Q: The target is pyridoxamine 5'-phosphate oxidase from Mucilaginibacter: MSGHPTTESLKFFRDEINEVKTAMLTTYTADKGFSSRPMGTAEVDEQGDIWFFTSEHSEKASDISVENTVSLTYSDPKNHTYLSIMGEAELVNDKAKMQQLWNPFVKAFFPEGLEDPKLTLLKITPTDAEYWDGNSSSMVVLFNVLKAAVTGKKYDAGRHGKIAF

The starting binder is an antibody Fv: VH: QVQLKQSGPGLVQPSQSLSITCTVSGFSLSLYNVHWVRQSPGKGLEWLGLIKAYGRTHYSPAFISRLSISEDNSKSQVFFKMNSLQADDTAIYFCARLKYLYFGDFFDYWGQGTSVTVSS VL: DIVMTQSQKFMSTTVGDRVSITCKASQNIGGYLAWYQQKPGQSPKLLIYSAEVRYTGVPDRFTGSGSGTDFTLTISNMQSEDLADYFCQQYLDRYRFTFGGGTKLEIK

Folding the sequences together gives this model.
Amino acid sequence: MSGHPTTESLKFFRDEINEVKTAMLTTYTADKGFSSRPMGTAEVDEQGDIWFFTSEHSEKASDISVENTVSLTYSDPKNHTYLSIMGEAELVNDKAKMQQLWNPFVKAFFPEGLEDPKLTLLKITPTDAEYWDGNSSSMVVLFNVLKAAVTGKKYDAGRHGKIAF
Amino acid sequence: QVQLKQSGPGLVQPSQSLSITCTVSGFSLSLYNVHWVRQSPGKGLEWLGLIKAYGRTHYSPAFISRLSISEDNSKSQVFFKMNSLQADDTAIYFCARLKYLYFGDFFDYWGQGTSVTVSS
Amino acid sequence: DIVMTQSQKFMSTTVGDRVSITCKASQNIGGYLAWYQQKPGQSPKLLIYSAEVRYTGVPDRFTGSGSGTDFTLTISNMQSEDLADYFCQQYLDRYRFTFGGGTKLEIK
């Protein structure tokens, strides 16, 4: 379908996230406005969904229950590249998935490990992804589900425009 | 059922080129990157390189002048080529899939290996 | 490049024993270390990642420990199927992955 990533744009999307790993997650509520915090990416799965460990009592979990549209930013200043993602957030309590994704970093925040009752997963389903290459002043639209659905056109992932920094 | 199956030669003459095809099944090259690693008696396991989205490659500096990796996603194949082989290039050559986890970049599935002998 | 050193190339052991295999990095790699098992004629098989996390399906008798430069793979209650070569790998430097020279476990 147009609006979904192409084979190459999905692979690029996964490559860039896996190379940077840490995102700034931004949530919104009317009473607090925008709130951002760093998040360690547990996985980018085969559908392009992005998974994080989190607490279901966290501020981000509360914000998501009110407004589930979120922003993720992956920044690589060393290479002057940036990935901007819009998506829809969902808390997922799946013990098998948690076991599959488990790592020592999670223990620092959840000392009881997989038995911690507050431990849950945050799943972000991307709806828009854009990549900036500051070295060439290029912007690459990796996919945009909403724009493709509105126009009915096959979206050309990999289109380039100049970006002024 | 994730599999990486390798084809390739057994015996190569000095200064000749080595070509190996890695055919994958049970996963898509559109989702995972395949790396190349060799294993020799003298040097053990050595990482060689990979190809990423949009034809972007990373090669180990020791091999960059001789190494070419390409892919054909429609055939689920990754192609490894190394030029100017010498006797010390005698090794078993593997393709392997990299799994990305936070704090965990490791090779979870390997091909069966292609044994390459370069006569001295 | 980060040099990974396994100083014991061979270790003799018996079924039921506790065996410890060491791996030393030439610089601090934090916990960015994996362990692989390789049986004769086979490809390497992942055992441990992040220095201490067992991969799916790996028996509890395999434990990893260490951080920084000094790492240990311990096999408690050694079984006959554990006779293999064992390799460490650093992945702090993703496009310069390096491996230890390996440690071969043998029956004494």
């Amino acid at each position: 379908m147009s609006g979904h990533p192409t084979t190459e744009s999905l692979k690029f999307f996964r490559d860039e996230i896996n190379e940077v790993k840490t995102a700034m997650l931004t949530t919104y509520t009317a009473d607090k406005g925008f709130s951002s915090r760093p998040m360690g990416t547990a996985e980018v799965d085969e559908q392009g969904d992005i998974w994080f460990f989190t607490s279901e009592h966290s501020e981000k979990a509360s914000d998501i229950s009110v407004e589930n549209t979120v922003s993720l930013t992956y920044s690589d200043p060393k290479n002057h590249t940036y990935l901007s993602i819009m998506g829809e957030a969902e808390l997922v309590n799946d013990k098998a998935k948690m076991q599959q994704l488990w790592n020592p970093f999670v223990k620092a925040f959840f000392p009881e490990g997989l038995e911690d009752p507050k431990l849950t997963l945050l799943k972000i389903t991307p709806t828009d992804a854009e990549y900036w290459d500051g070295n060439s002043s290029s912007m690459v639209v990796l996919f945009n589900v909403l724009k493709a659905a509105v126009t009915g056109k096959k979206y050309d992932a990999g289109r380039h425009g100049k970006i002024a920094f | 059922q994730v599999q990486l199956k390798q084809s390739g030669p057994g015996l190569v003459q000095p200064s000749q080129s080595l070509s190996i095809t890695c055919t994958v099944s049970g996963f898509s090259l559109s989702l995972y990157n395949v790396h190349w690693v060799r294993q020799s008696p003298g040097k053990g396991l050595e990482w060689l390189g990979l190809i990423k989205a949009y034809g972007r490659t990373h090669y180990s500096p020791a091999f960059i002048s001789r190494l070419s990796i390409s892919e054909d996603n429609s055939k689920s194949q990754v192609f490894f080529k190394m030029n100017s082989l010498q006797a010390d290039d005698t090794a078993i050559y593997f393709c392997a899939r990299l799994k990305y986890l936070y704090f965990g970049d490791f090779f979870d599935y390997w091909g069966q290996g292609t044994s390459v002998t370069v006569s001295s | 490049d980060i040099v990974m050193t396994q100083s014991q190339k061979f270790m003799s052991t018996t079924v039921g024993d506790r065996v410890s295999i060491t791996c030393k990095a030439s610089q601090n790699i934090g916990g960015y270390l994996a362990w692989y098992q390789q049986k004769p004629g086979q490809s390497p098989k992942l055992l441990i990642y992040s220095a201490e996390v067992r991969y799916t399906g790996v028996p509890d008798r395999f434990t990893g420990s260490g951080s920084g430069t000094d790492f240990t793979l311990t096999i408690s209650n050694m079984q006959s199927e554990d006779l293999a070569d064992y390799f460490c790998q650093q992945y702090l430097d993703r496009y310069r992955f390096t491996f230890g020279g390996g440690t071969k476990l043998e029956i004494k």

How does it sit on the target?

A: The structures and binding outcomes here all come from computational prediction, not measurement. H: and L: mark the binder's heavy and light chains, target residues have no prefix, and numbering is sequential along each chain.

The heavy chain dominates. CDR-H1 and CDR-H2 lie along the helix from T7 to E19, while CDR-H3 reaches K21, G40, T41 and F105. The light chain meets E19 and P104.

Q: The first round is L:E52→Q. In what direction, if any, does it move binding?

A: Predicted binding stays about level. In CDR-L2, the glutamate rests against P104. The neutral glutamine finds no steady partner, while L:S50 picks up F105. The starting design stays.

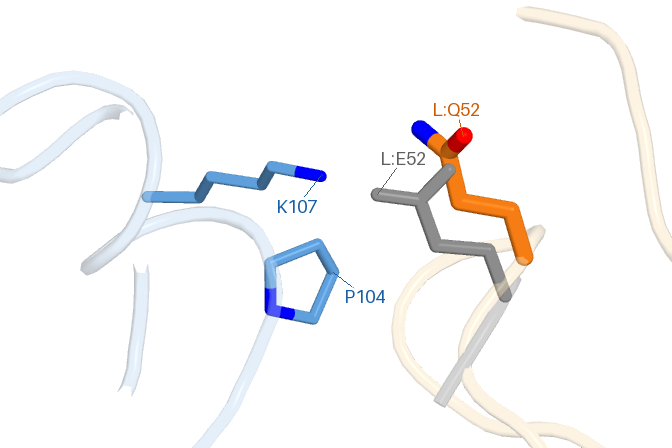
L:E52→Q near P104 and K107, with the old side chain gray, the new one orange and target residues blue. In every panel, a dashed line is a polar contact in that particular model; the text goes by what most predictions agree on, which may be fewer bonds.

Q: Is L:V53→S better, worse or the same?

A: About the same in the predictions, so it is not kept. This CDR-L2 valine leans on P104, which the smaller, polar serine only grazes. That hydrophobic contact seems dispensable.

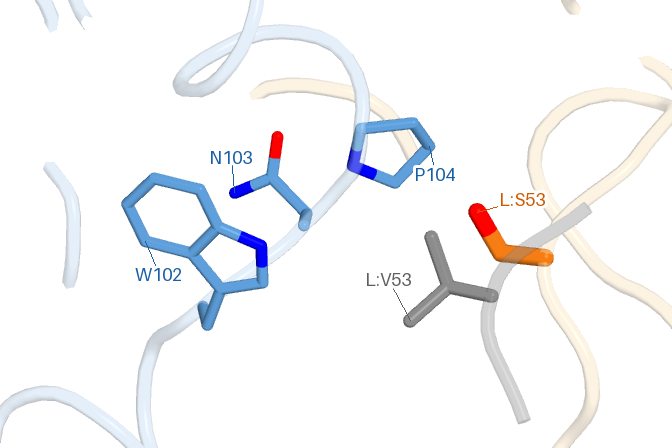
L:V53→S beside W102, N103 and P104.

Q: Is L:Y95→M likely to harm binding?

A: No, it is predicted to be neutral. The CDR-L3 tyrosine lies against E19 and hydrogen-bonds to it. Methionine gives up both interactions and just brushes N79, suggesting that neither is essential. Tyrosine stays.

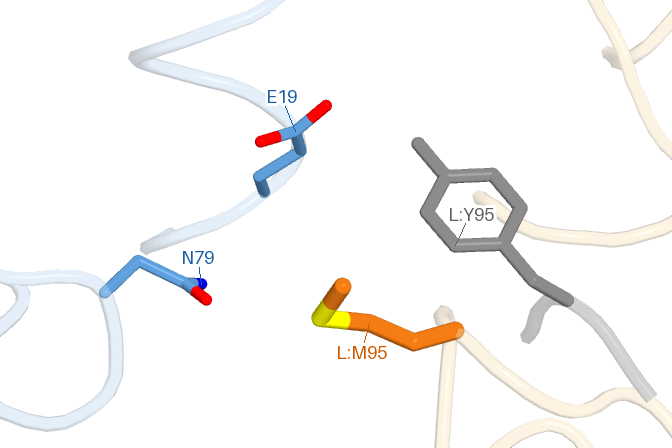
L:Y95→M with E19 and N79.

Q: Does H:A53→R hurt binding?

A: Yes, predicted binding is far worse. The CDR-H2 alanine nestles against K11 and F12, its backbone hydrogen-bonded to D15. Arginine cannot be placed reliably, so its contacts are unknown. A long, positive side chain may simply not fit beside K11.

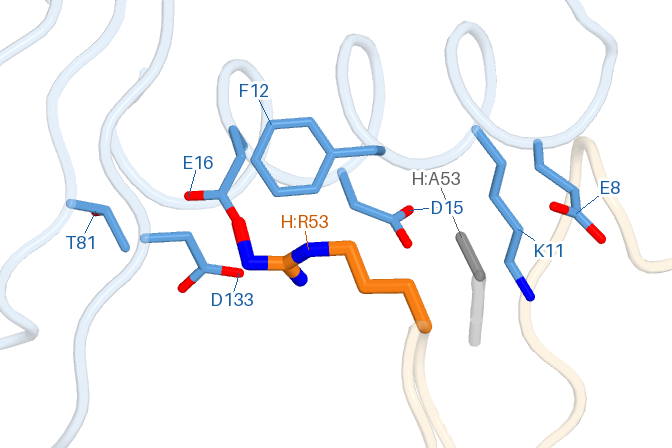
H:A53→R with K11, F12, D15 and nearby target residues.

Q: Is binding diminished with H:N33→R?

A: No, it is predicted to improve. In CDR-H1, asparagine hydrogen-bonds to K11 and D15. Arginine lies along K11 and forms a salt bridge with D15, which may outweigh having two positive charges close together. K11 also trades a hydrogen bond with the H:L29 backbone for one with H:N73. The mutation is carried forward.

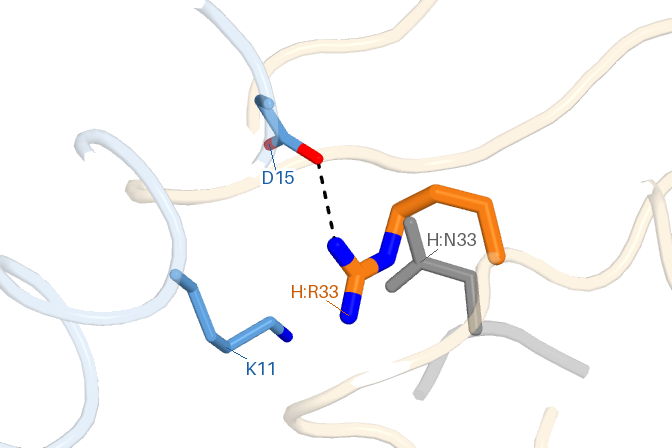
H:N33→R with K11 and D15.

Q: Which way, if any, does H:Y102→G move binding?

A: Upward, by prediction. The CDR-H3 tyrosine sits against K21 and G40 and hydrogen-bonds to T22. Glycine instead uses its backbone to bond with K21 and the backbone of A42. Losing the ring plausibly lets the loop approach that strand.

H:L101 loses its backbone bond to K21, but H:F103 now touches that lysine, and H:Y32 gains packing and a hydrogen bond with E46. This mutation joins H:N33→R in the best design so far.

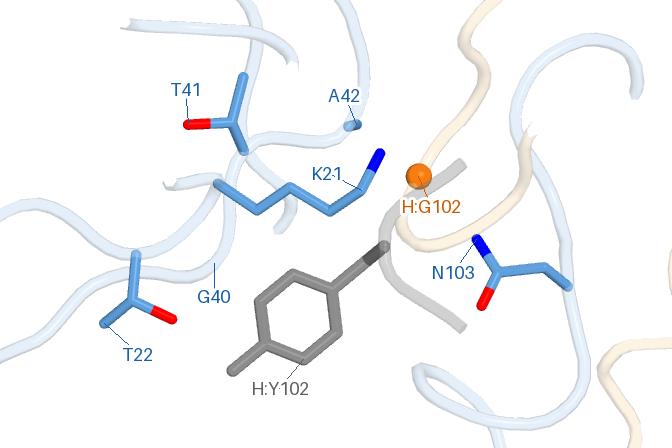
H:Y102→G among K21, T22, G40, T41 and A42.

Q: Is L:R94→I better than, worse than or the same as that design?

A: Computed binding is about the same. The CDR-L3 arginine hydrogen-bonds to the backbones of N18 and E19 but sits near the positive K21. Isoleucine keeps only the packing against E19, so lost bonds and relieved repulsion may cancel. Arginine stays.

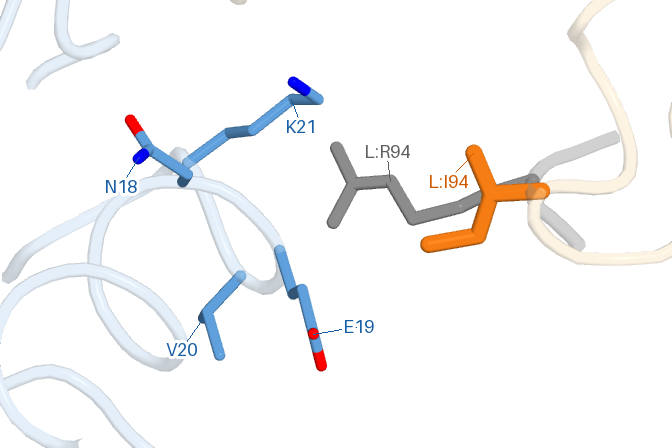
L:R94→I beside N18, E19 and K21.

Q: Is H:R33→K likely to be harmful?

A: Yes, the predicted loss is large. Lysine keeps the D15 salt bridge but not the packing against K11. Contacts from H:Y32 to E46, H:K52 to D15 and H:Y54 to S9 also drop away. Charge alone seems insufficient, and arginine's longer reach and broad, flat tip may help seat the loops.

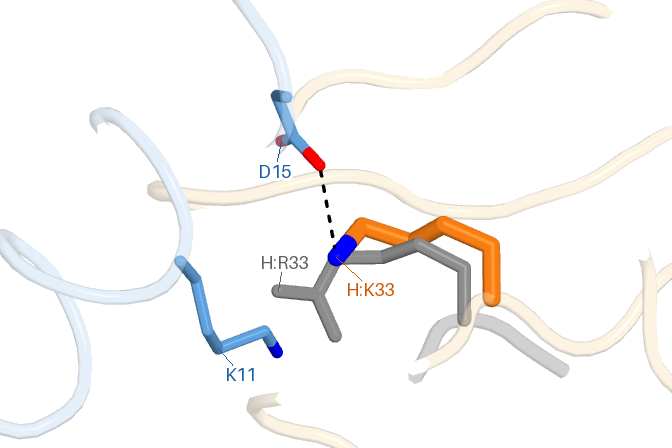
H:R33→K with K11 and D15.

Q: Does H:L101→F hurt binding?

A: Yes, modelled binding is worse. This CDR-H3 leucine touches the target's own L101, and phenylalanine extends to W102 and N103 as well. However, H:Y32 lets go of E46 and H:Y54 loses a hydrogen bond to Y131, even as H:R56 gains F12 and E16. The ring may shift the binder at a net cost.

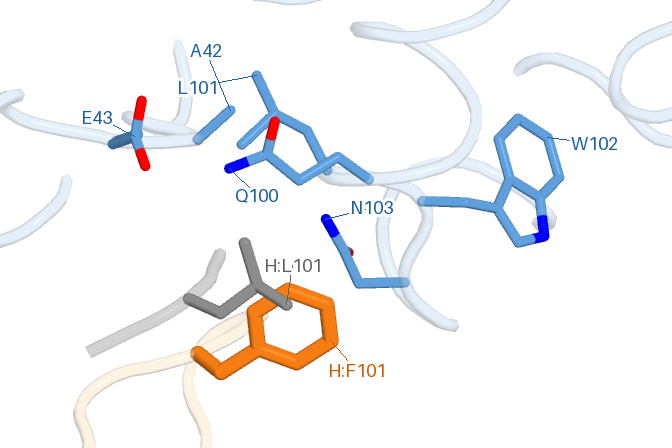
H:L101→F near the target's L101, W102 and N103.

Q: Is binding diminished with H:L31→A?

A: Yes, it is predicted to weaken. In CDR-H1, alanine preserves leucine's backbone bond to R14 and its contact with E46, but no longer packs against R14. The H:Y32 contacts with E46 and the H:Y54 bond to Y131 disappear too. Despite some gains elsewhere, the loop seems to need leucine's bulk as a brace.

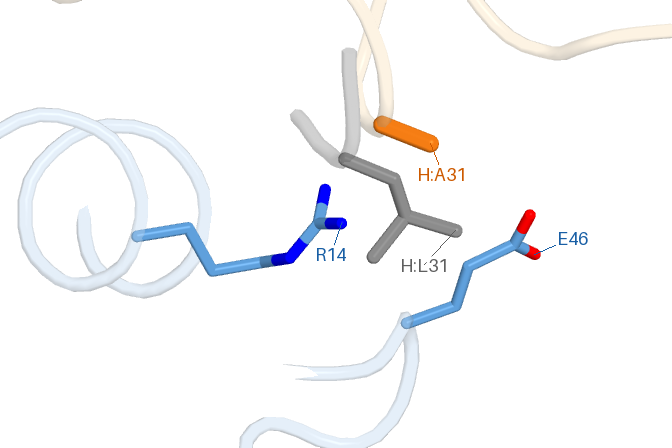
H:L31→A with R14 and E46.

Q: In what direction, if any, does H:L29→K move binding?

A: Sharply downward in the predictions. Both residues only skim K11, so direct contacts do not explain it. Neighbouring contacts rearrange, with H:Y32 losing E46. This position usually points inward to support CDR-H1, and a charge there could distort the loop.

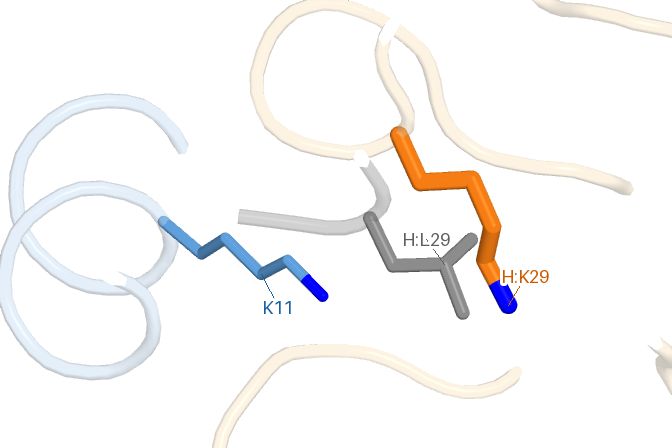
H:L29→K near K11.

Q: How does L:E52→Y compare with the best design so far?

A: Predicted binding is much the same. The glutamate now only grazes P104, whereas tyrosine settles against it. Aromatic rings often pair well with proline, but this one brings no clear benefit and is not kept.

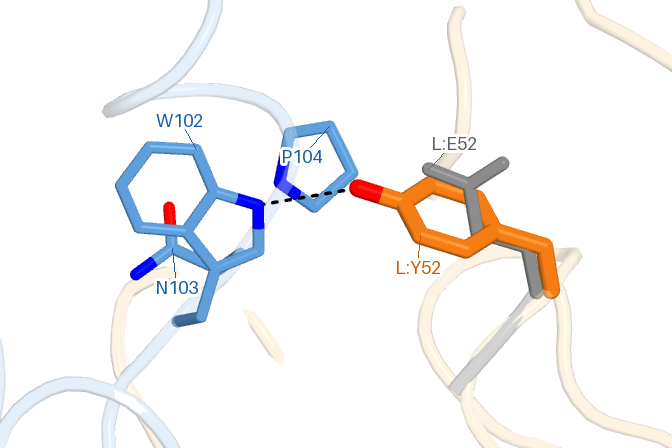
L:E52→Y beside W102, N103 and P104.

Q: Is L:S50→L likely to do harm?

A: No, it is expected to be neutral. The CDR-L2 serine already touches P104. Leucine adds N103, while H:Y32 loses its packing against E46, perhaps an even trade. Serine stays.

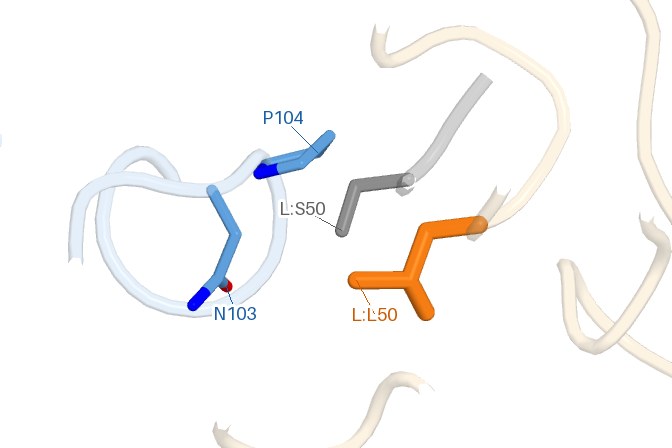
L:S50→L with N103 and P104.

Q: This round tries H:G102→T. Does it hurt?

A: Yes, predicted binding suffers badly. Threonine keeps the backbone bond to K21 and presses against K21 and T41, but loses the backbone pairing with A42. Tyrosine lacks that pairing too, which suggests that either side chain holds the loop off the strand.

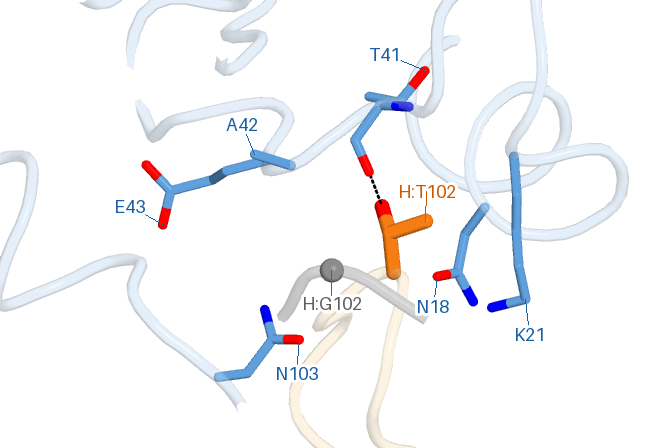
H:G102→T among K21, T41 and A42.

Q: Is binding diminished with L:G31→F?

A: No, computed binding is enhanced, and the mutation is kept. The CDR-L1 glycine has no stable contact with the target, while phenylalanine lies against both P104 and F105. Covering this hydrophobic patch probably outweighs the loss of the H:R94 hydrogen bond to the E19 backbone.

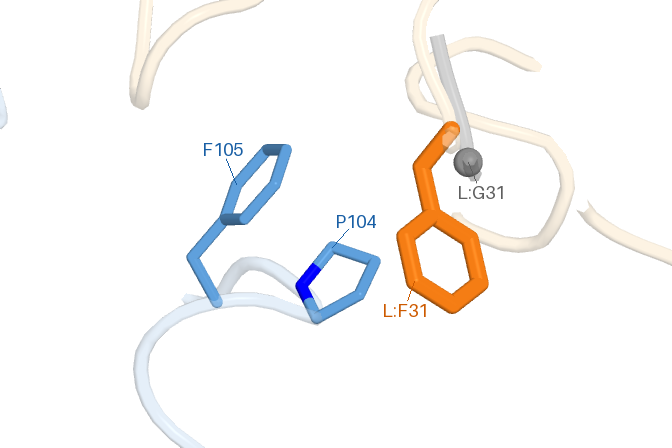
L:G31→F with P104 and F105.

Q: Which design is best overall?

A: The one carrying H:N33→R, H:Y102→G and L:G31→F. It is predicted to bind far better than the start, with a confidently modelled interface: VH: QVQLKQSGPGLVQPSQSLSITCTVSGFSLSLYRVHWVRQSPGKGLEWLGLIKAYGRTHYSPAFISRLSISEDNSKSQVFFKMNSLQADDTAIYFCARLKYLGFGDFFDYWGQGTSVTVSS VL: DIVMTQSQKFMSTTVGDRVSITCKASQNIGFYLAWYQQKPGQSPKLLIYSAEVRYTGVPDRFTGSGSGTDFTLTISNMQSEDLADYFCQQYLDRYRFTFGGGTKLEIK

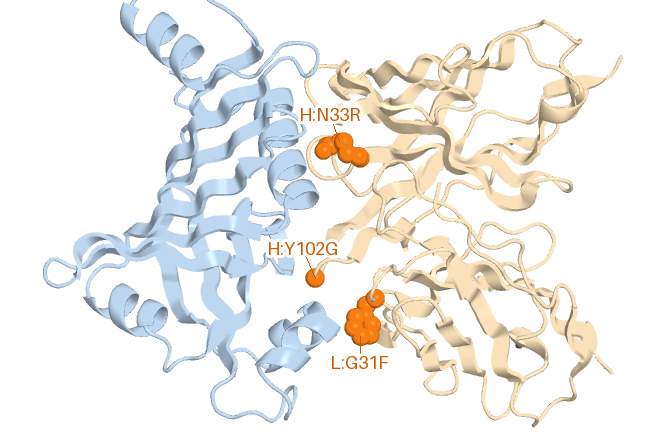
The final complex, with the target pale blue, the binder pale orange and side chains that differ from the start as orange spheres.

Q: What does this target want from a binder?

A: Along the helix bearing K11, R14 and D15, the predictions favor arginine at H:33 for both charge and packing, a small alanine at H:53, and leucines at H:29 and H:31. In CDR-H3, they favor glycine at H:102, pairing with the A42 backbone, and leucine over phenylalanine at H:101. The P104 and F105 patch suits an aromatic ring at L:31.

The mutations tried at L:50, L:52, L:53, L:94 and L:95 make little predicted difference. The predictions argue most strongly against lysine at H:29 or H:33, arginine at H:53 and threonine at H:102.